Interviewer: The target is a PAS domain S-box-containing protein from Maledivibacter halophilus, possibly just one domain of it, and the binder is a nanobody.

The target sequence is: MELPEDMNFKKIFVDKSIKRVIADEEKIETILKEMGKYSEEDELNCGTCGYDTCREKAQAIFEGKADSKICLPYMRNKSESLTNVIFEYSPNVIFLLNKELKVLEFNPSAERIFKIGARDIKGKPISMIIDDSDFCDVLMEKENIFAKKIVYSDYNVVLLQNILYLKDQEVLLVIMSNITKEEKQNKELIKVKKNAADAAQNVIDKQMRVAQEIASLLGETTAETKATLTRLKKIALAEDGDIT

The starting nanobody is: QVQLVETGGGLVQTGGSLRLSCKASGRDFSIPAMGWFRQAPGKERDFVAKILWLSGITTYADSVKGRFTISRDNASNMVYLLMNNLKPEDTAVYYCAAYVVPRGGTVLDSDADYWGQGTQVTVSS

The two are predicted to dock like this:
Amino acid sequence: MELPEDMNFKKIFVDKSIKRVIADEEKIETILKEMGKYSEEDELNCGTCGYDTCREKAQAIFEGKADSKICLPYMRNKSESLTNVIFEYSPNVIFLLNKELKVLEFNPSAERIFKIGARDIKGKPISMIIDDSDFCDVLMEKENIFAKKIVYSDYNVVLLQNILYLKDQEVLLVIMSNITKEEKQNKELIKVKKNAADAAQNVIDKQMRVAQEIASLLGETTAETKATLTRLKKIALAEDGDIT
Amino acid sequence: QVQLVETGGGLVQTGGSLRLSCKASGRDFSIPAMGWFRQAPGKERDFVAKILWLSGITTYADSVKGRFTISRDNASNMVYLLMNNLKPEDTAVYYCAAYVVPRGGTVLDSDADYWGQGTQVTVSS
């Protein structure tokens, strides 16, 4: 059933609501920022929330007619942005390989460690920069590798690698932690322990030598004491006239 | 399969310079690293220098640091060894070498996968 053309509910029911308070641009932008929308790109204007545009929703929020916390497209966009932030800012090396062991993604930490730009390695075999035998093993056997220490001398790093096969996406996710400092510290600790053991042995050797010197001196003193007592015994027996 | 052809060897006086070139060719040319080795008469083959193809990172034997420079030209698949301040001890056959896979940071890179036929460098007193 169609409504008559001369019956525009919007025009007819616009009460003298010219008295409505229309938010100025500053207030609209403040509300949009409270919704997490900082630029025109964030304003999807999709209509999912029940308003034609994000700005119409902002006006409704200003008037107290809508809750600013609900925008389903914004919630999805934020989740994707956080995933990108993790990839971009992670201190860990992160890259993705396809089933041919060619690079699909290569994060900034990987660029710094391997000294090659993502643009220059994407689409190429990972074997162009590092050994691919572990990646091949994971791909063939479908058994992930966790916390495996790898030394890359040409890059002056020691990395702790994690290799995961993502079955649904048919890709390898590689995450490597830089443990170069920890490995250097551990080697220094081992060196300190060895030096302490050597020092303890030197003390033991010295104490054994001192003990031997004391025993020798005690032996001399004992011999002198024995000789003195023997002499005294002879004198004592001679004075008693050997009485028997 | 990779073929390596060296050029630029010859006779030079002590203190002189030479530049060796190596052209790499082959069916499936994707080589992570290339380098130079040398073998003096009666001695084992010694590592001289290596360059990682994509990153350009170089490694040198201690005996040649500061005197030799390895470089590459990705477009022409060429590797060069510029040898300055040559000494009689540098006299050797110089071999171009290629590595199919960088192994664990290449600490064990005395064993390259492909070799050229070599070019003689002789440094006279």

Where do they meet?

Designer: At a patch of helix and loop. Numbering each chain sequentially, the binder's CDR1 and CDR3 lie against target residues M128 to I130, while CDR2 reaches K115, I116, M128, I129, D154 and Y155. All structures and binding outcomes here are computed, not measured.

Interviewer: Does the first trial, S55M+D109Y, reduce the binder's affinity?

Designer: Yes, predicted affinity falls sharply. The binder's S55, in CDR2, rests against target K115, while D109 in CDR3 has no consistent partner. With both enlarged, no reliable pose emerges. Crowding is possible, but I can't assign it to either swap.

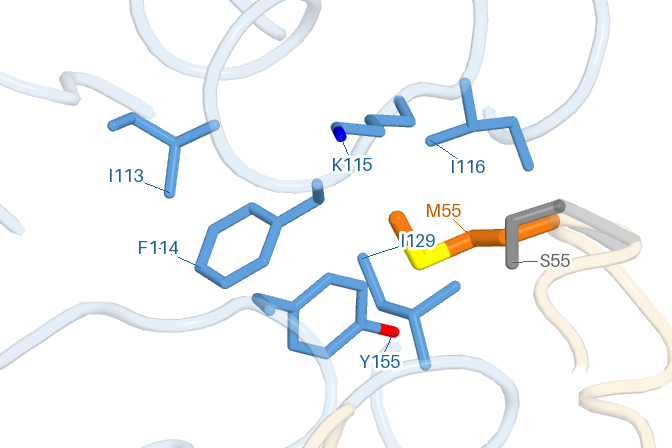
S55M is overlaid on the earlier pose near K115, I116 and Y155, with the old side chain gray, the new one orange and target residues blue. The close-ups each come from a single predicted structure, whose polar contacts are dashed; the description keeps to bonds found in a majority of the models.

Interviewer: Would P32A+V107K be considered affinity-maturing?

Designer: Yes, it matures predicted affinity. In CDR1, alanine keeps proline's contact with target M128. In CDR3, neither valine nor lysine at 107 holds a steady contact. The binder repositions, bringing its V101 against target S127, so the benefit may be indirect. Both swaps enter the best design so far.

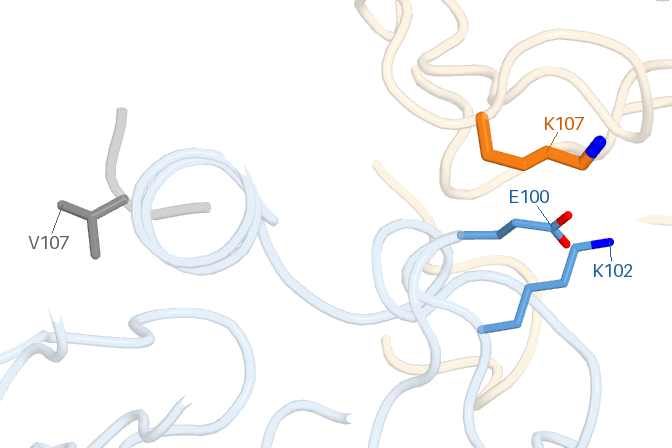
V107K is shown near target E100 and K102, with the old binder overlaid on the new pose.

Interviewer: How would L54F+K107I change the interaction?

Designer: It would weaken it greatly in the prediction, leaving no dependable pose. The binder's L54, in CDR2, nestles against target I116, M128 and I129, a hydrophobic cluster that may suit leucine better than a rigid ring. But the loss of charge at 107 could also matter.

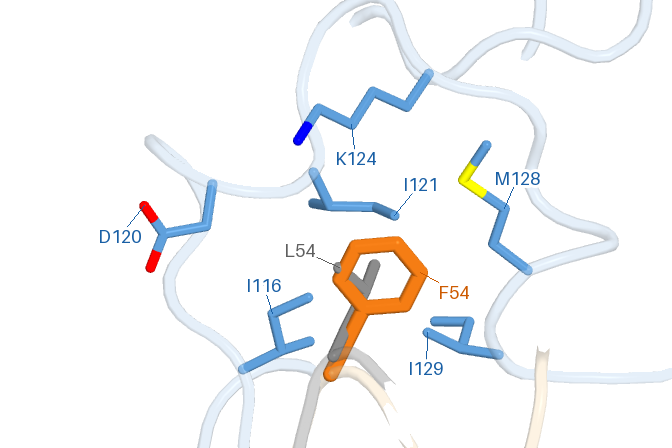
L54F is shown among target I116, I121, M128 and I129.

Interviewer: After K50R, does the nanobody bind more or less avidly?

Designer: Apparently neither; modelled binding is about unchanged. Both side chains at this CDR2 position form a salt bridge with target D154, suggesting either positive group serves. The binder's T59 adds a hydrogen bond to D154 without evident benefit, so K50 stays.

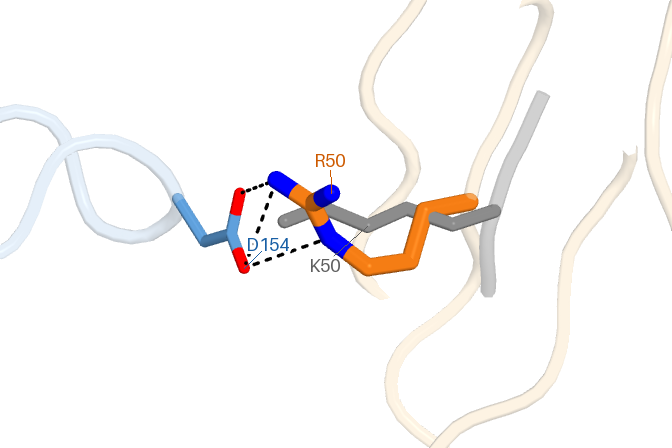
K50R is shown beside target D154.

Interviewer: Does L108P reduce affinity?

Designer: No, predicted affinity increases. The binder's L108, in CDR3, only grazes target C136, and proline has no steady contact. The pose moves, however: binder V101 trades target S127 for D131, and P102 settles against I129 and I130. Proline restricts the backbone and may favor this loop arrangement. It joins the best design so far.

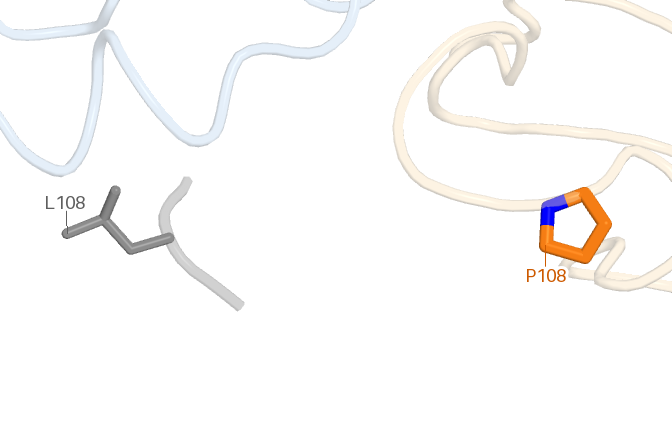
L108P is shown with the old binder overlaid on the new pose and no target residue close enough to draw.

Interviewer: Would I57N count as affinity-maturing?

Designer: No, it erodes predicted affinity severely. The binder's I57, in CDR2, lies against target K115 and Y155. Asparagine replaces those contacts with a hydrogen bond to the backbone of D154, while binder S30 and S55 lose their contacts with M128 and K115. I infer that one polar bond cannot replace nonpolar packing against a tyrosine ring and lysine's carbon chain.

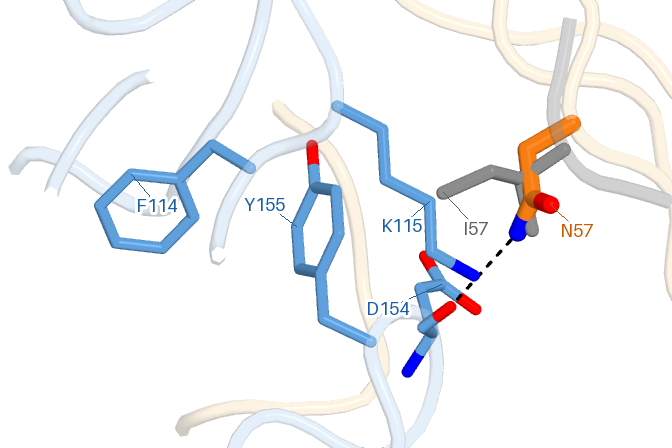
I57N is shown near target F114, K115, D154 and Y155.

Interviewer: What would P102M+R103S do to the interaction?

Designer: It likely wouldn't change its predicted strength. In CDR3, P102 touches target M128, I129 and I130, and R103 brushes D154; neither replacement keeps a steady contact. The binder shifts, and its V101 leaves D131 for P125, S127 and M128, which may compensate. Neither swap is kept.

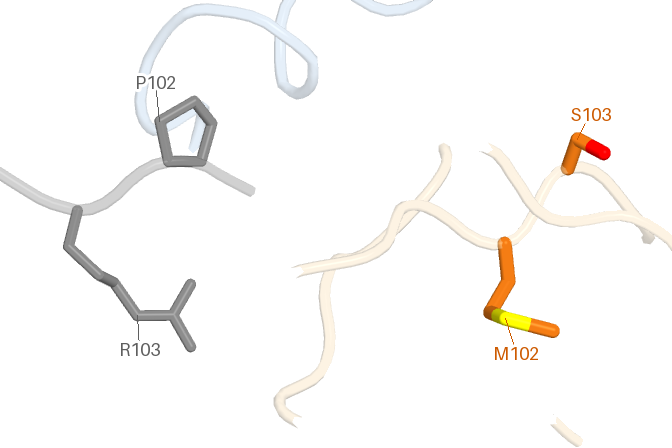
P102M+R103S is shown with the old binder overlaid on the new pose and no target residue near enough to draw.

Interviewer: After K50N+V101I, is binding more or less avid?

Designer: Much less avid, the prediction suggests, and the pose becomes uncertain. Asparagine lacks the charge that pairs binder K50 with target D154, while isoleucine adds bulk where CDR3's V101 meets D131. The missing salt bridge is a plausible cause, though the two swaps aren't separated.

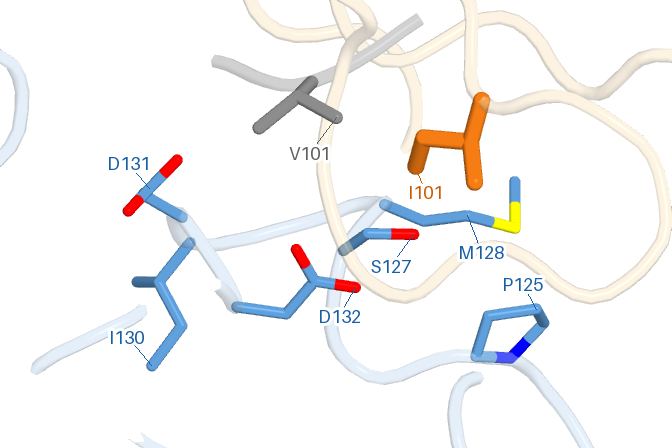
V101I is overlaid on the earlier pose near target S127, M128, I130 and D131.

Interviewer: Does L52N+L54F lower affinity?

Designer: Yes, computed affinity drops steeply, with no trustworthy placement for the binder. Both CDR2 leucines provide packing, L52 against target D154 and Y155, and L54 against I116, M128 and I129. Making one polar and the other aromatic could disturb both patches, though either swap might be enough.

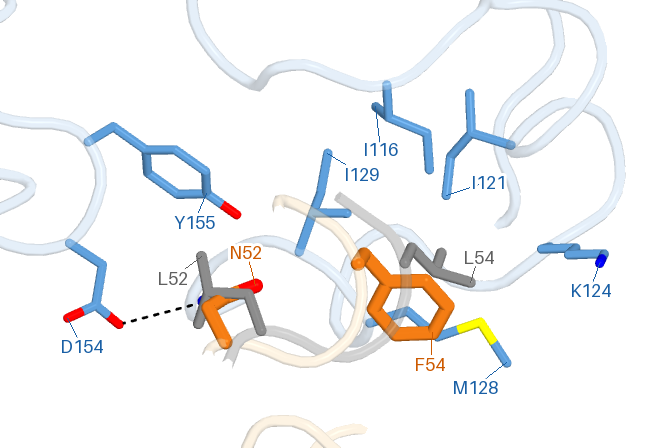
L52N+L54F is shown near target I116, M128, I129, D154 and Y155.

Interviewer: Would S55E+G104I mature affinity?

Designer: No, predicted affinity erodes badly. A glutamate at binder position 55 might seem a good partner for target K115, but no credible pose forms to show such a pairing. Meanwhile CDR3's G104 skims target V151 and S153, where isoleucine may lack room or prevent a bend that glycine allows. Either swap could be responsible.

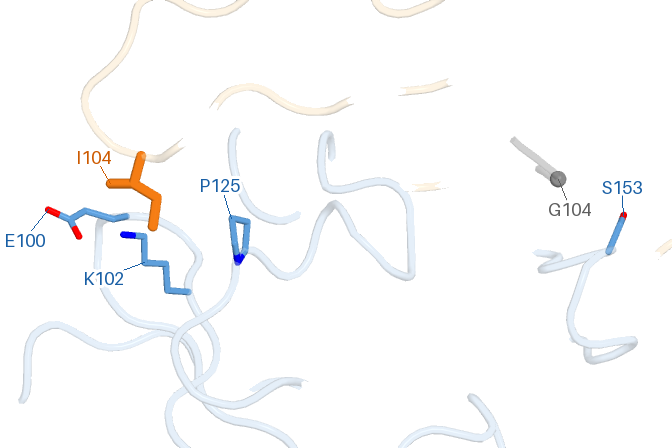
G104I is overlaid on the earlier pose near target E100, K102, P125 and S153.

Interviewer: How would I31L+P102A affect the interaction?

Designer: It would strengthen it, as modelled. Position 31 in CDR1 only grazes target M128, before and after. In CDR3, A102 loses proline's contact with M128, keeps I129 and I130, and gains a backbone-to-backbone hydrogen bond with S127. Binder V101 also moves from D131 back to S127.

Removing the proline ring frees the backbone, and alanine's small size may let it sit close, which methionine did not do. That is an inference, since I31L could contribute too. Both swaps go into the best design so far.

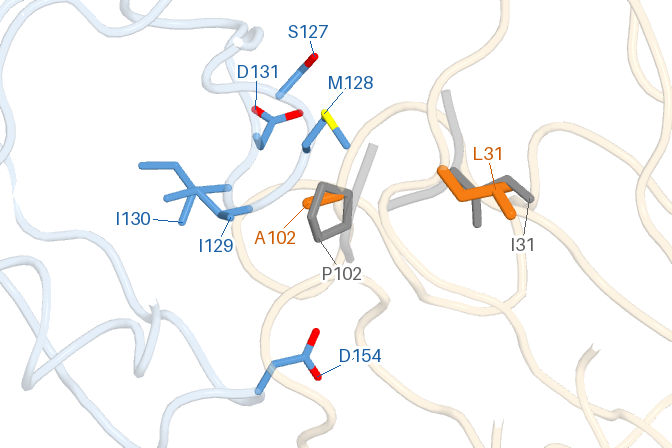
I31L+P102A is shown near target S127, M128, I129 and I130.

Interviewer: After K107I+P108L, does it bind more or less avidly?

Designer: Far less avidly, by prediction. The binder's K107 now lightly touches target D131 and S133, and isoleucine loses both contacts. L108 brushes I129 and D154, but the pose shifts and binder V101 comes off S127. Lysine may offer a loose attraction to the acidic D131, although this trial alone can't separate the swaps.

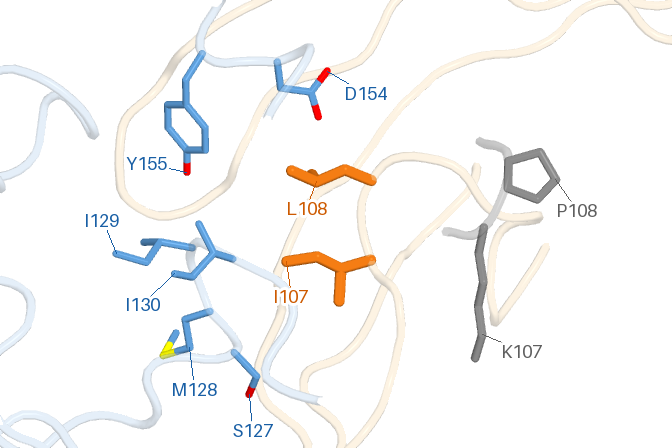
K107I+P108L is shown near target S127, I129 and D154, with the old binder overlaid on the new pose.

Interviewer: Does K50N+I57M cost affinity?

Designer: Yes, a great deal of predicted affinity. Methionine preserves binder position 57's contacts with target K115 and Y155, but N50 only grazes D154 where lysine makes a salt bridge. The binder moves, its R103 meeting D154 and its S55 leaving K115. With arginine tolerated at 50 and asparagine in both poorer variants, I suspect the lost charge.

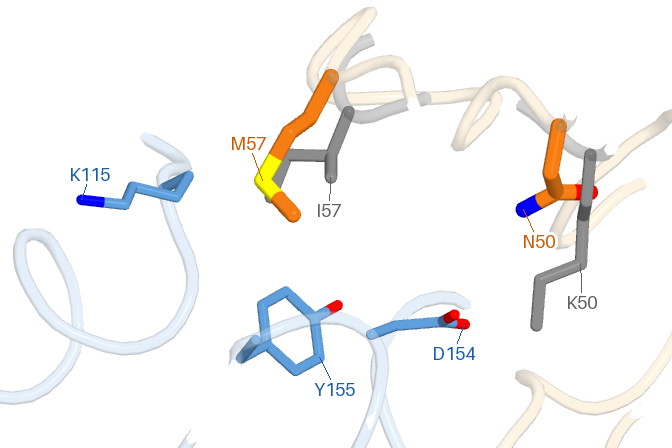
K50N+I57M is shown beside target K115, D154 and Y155.

Interviewer: Would L54Y+G104I be an affinity-maturing change?

Designer: No, it erodes predicted affinity heavily, and no convincing pose remains. The binder's L54 rests on target I116 and M128, while G104 passes lightly along V151 to D154. Both spots may be too tight for larger side chains, though neither swap is tested alone.

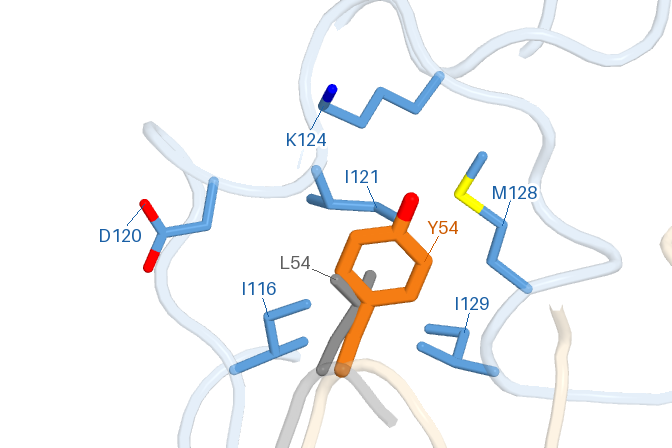
L54Y is shown among target I116, I121, M128 and I129.

Interviewer: How would V100N+K107I alter the interaction?

Designer: It would weaken it substantially in the prediction. CDR3 position 100 just grazes target S127 as either valine or asparagine, while I107 again loses lysine's light contacts with D131 and S133. Binder D109 no longer sits near the like-charged target D154, which ought to help, if anything. These modest contact changes don't readily explain so large a drop.

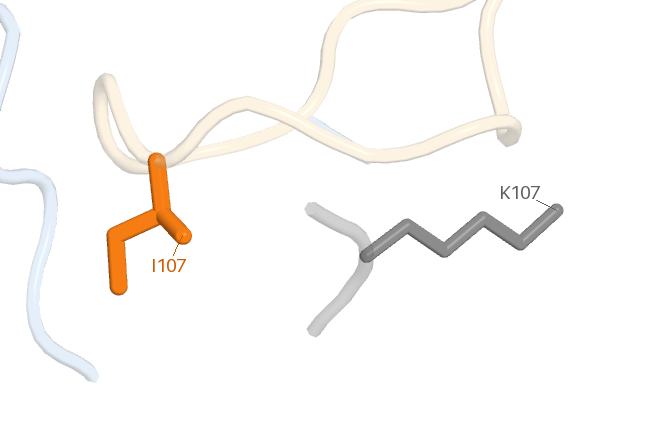
K107I is shown with the old binder overlaid on the new pose and no target residue within drawing distance.

Interviewer: After P108L alone, is binding more or less avid?

Designer: Apparently neither; predicted binding holds level. Neither residue at this CDR3 position steadily contacts the target, though binder T106 gains a backbone hydrogen bond to target D131. P108 stays, but its earlier advantage seems to depend on the surrounding sequence. This also points to K107I, alone or in combination, as the trouble in K107I+P108L.

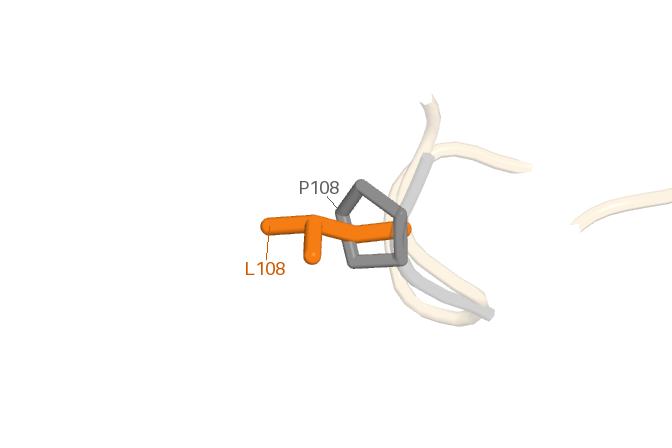
P108L is shown with no target residue close enough to draw.

Interviewer: Which design comes out best overall?

Designer: The one carrying I31L+P32A+P102A+V107K+L108P. It is predicted to bind far better than the start, with a confidently modelled interface.

Its sequence is: QVQLVETGGGLVQTGGSLRLSCKASGRDFSLAAMGWFRQAPGKERDFVAKILWLSGITTYADSVKGRFTISRDNASNMVYLLMNNLKPEDTAVYYCAAYVVARGGTKPDSDADYWGQGTQVTVSS

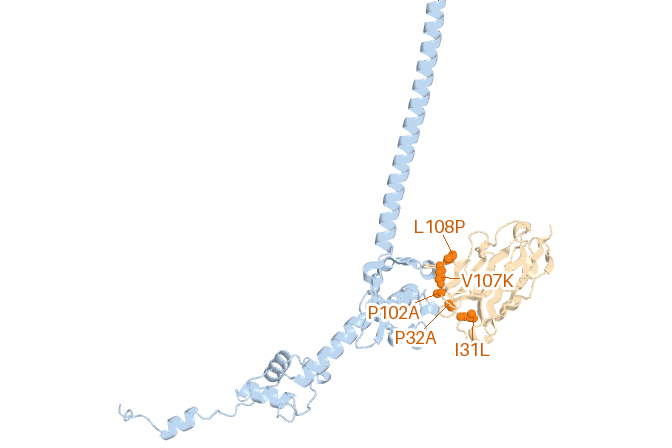
The whole final complex is shown with the target pale blue, the binder pale orange and side chains differing from the start as orange spheres.

Interviewer: What does this target want from a binder?

Designer: The predictions favor keeping CDR2 intact: a positive side chain at 50 for target D154, leucine at 52 against D154 and Y155, leucine at 54 against I116 and M128, serine at 55 beside K115, and a nonpolar residue such as isoleucine at 57 against K115 and Y155.

In CDR1, the small S30 and A32 rest on target M128. In CDR3, the favored arrangement has V101 against S127, a small A102 bonding to that residue's backbone and touching I129 and I130, and lysine at 107 near D131. Position 108 accepts proline or leucine in the final setting.

The clearest things to avoid are asparagine at 57 and isoleucine at 107. The predictions also caution against losing the charge at 50, asparagine at 52, aromatic rings at 54, and larger side chains at 55 or 104, though that evidence comes only from paired swaps.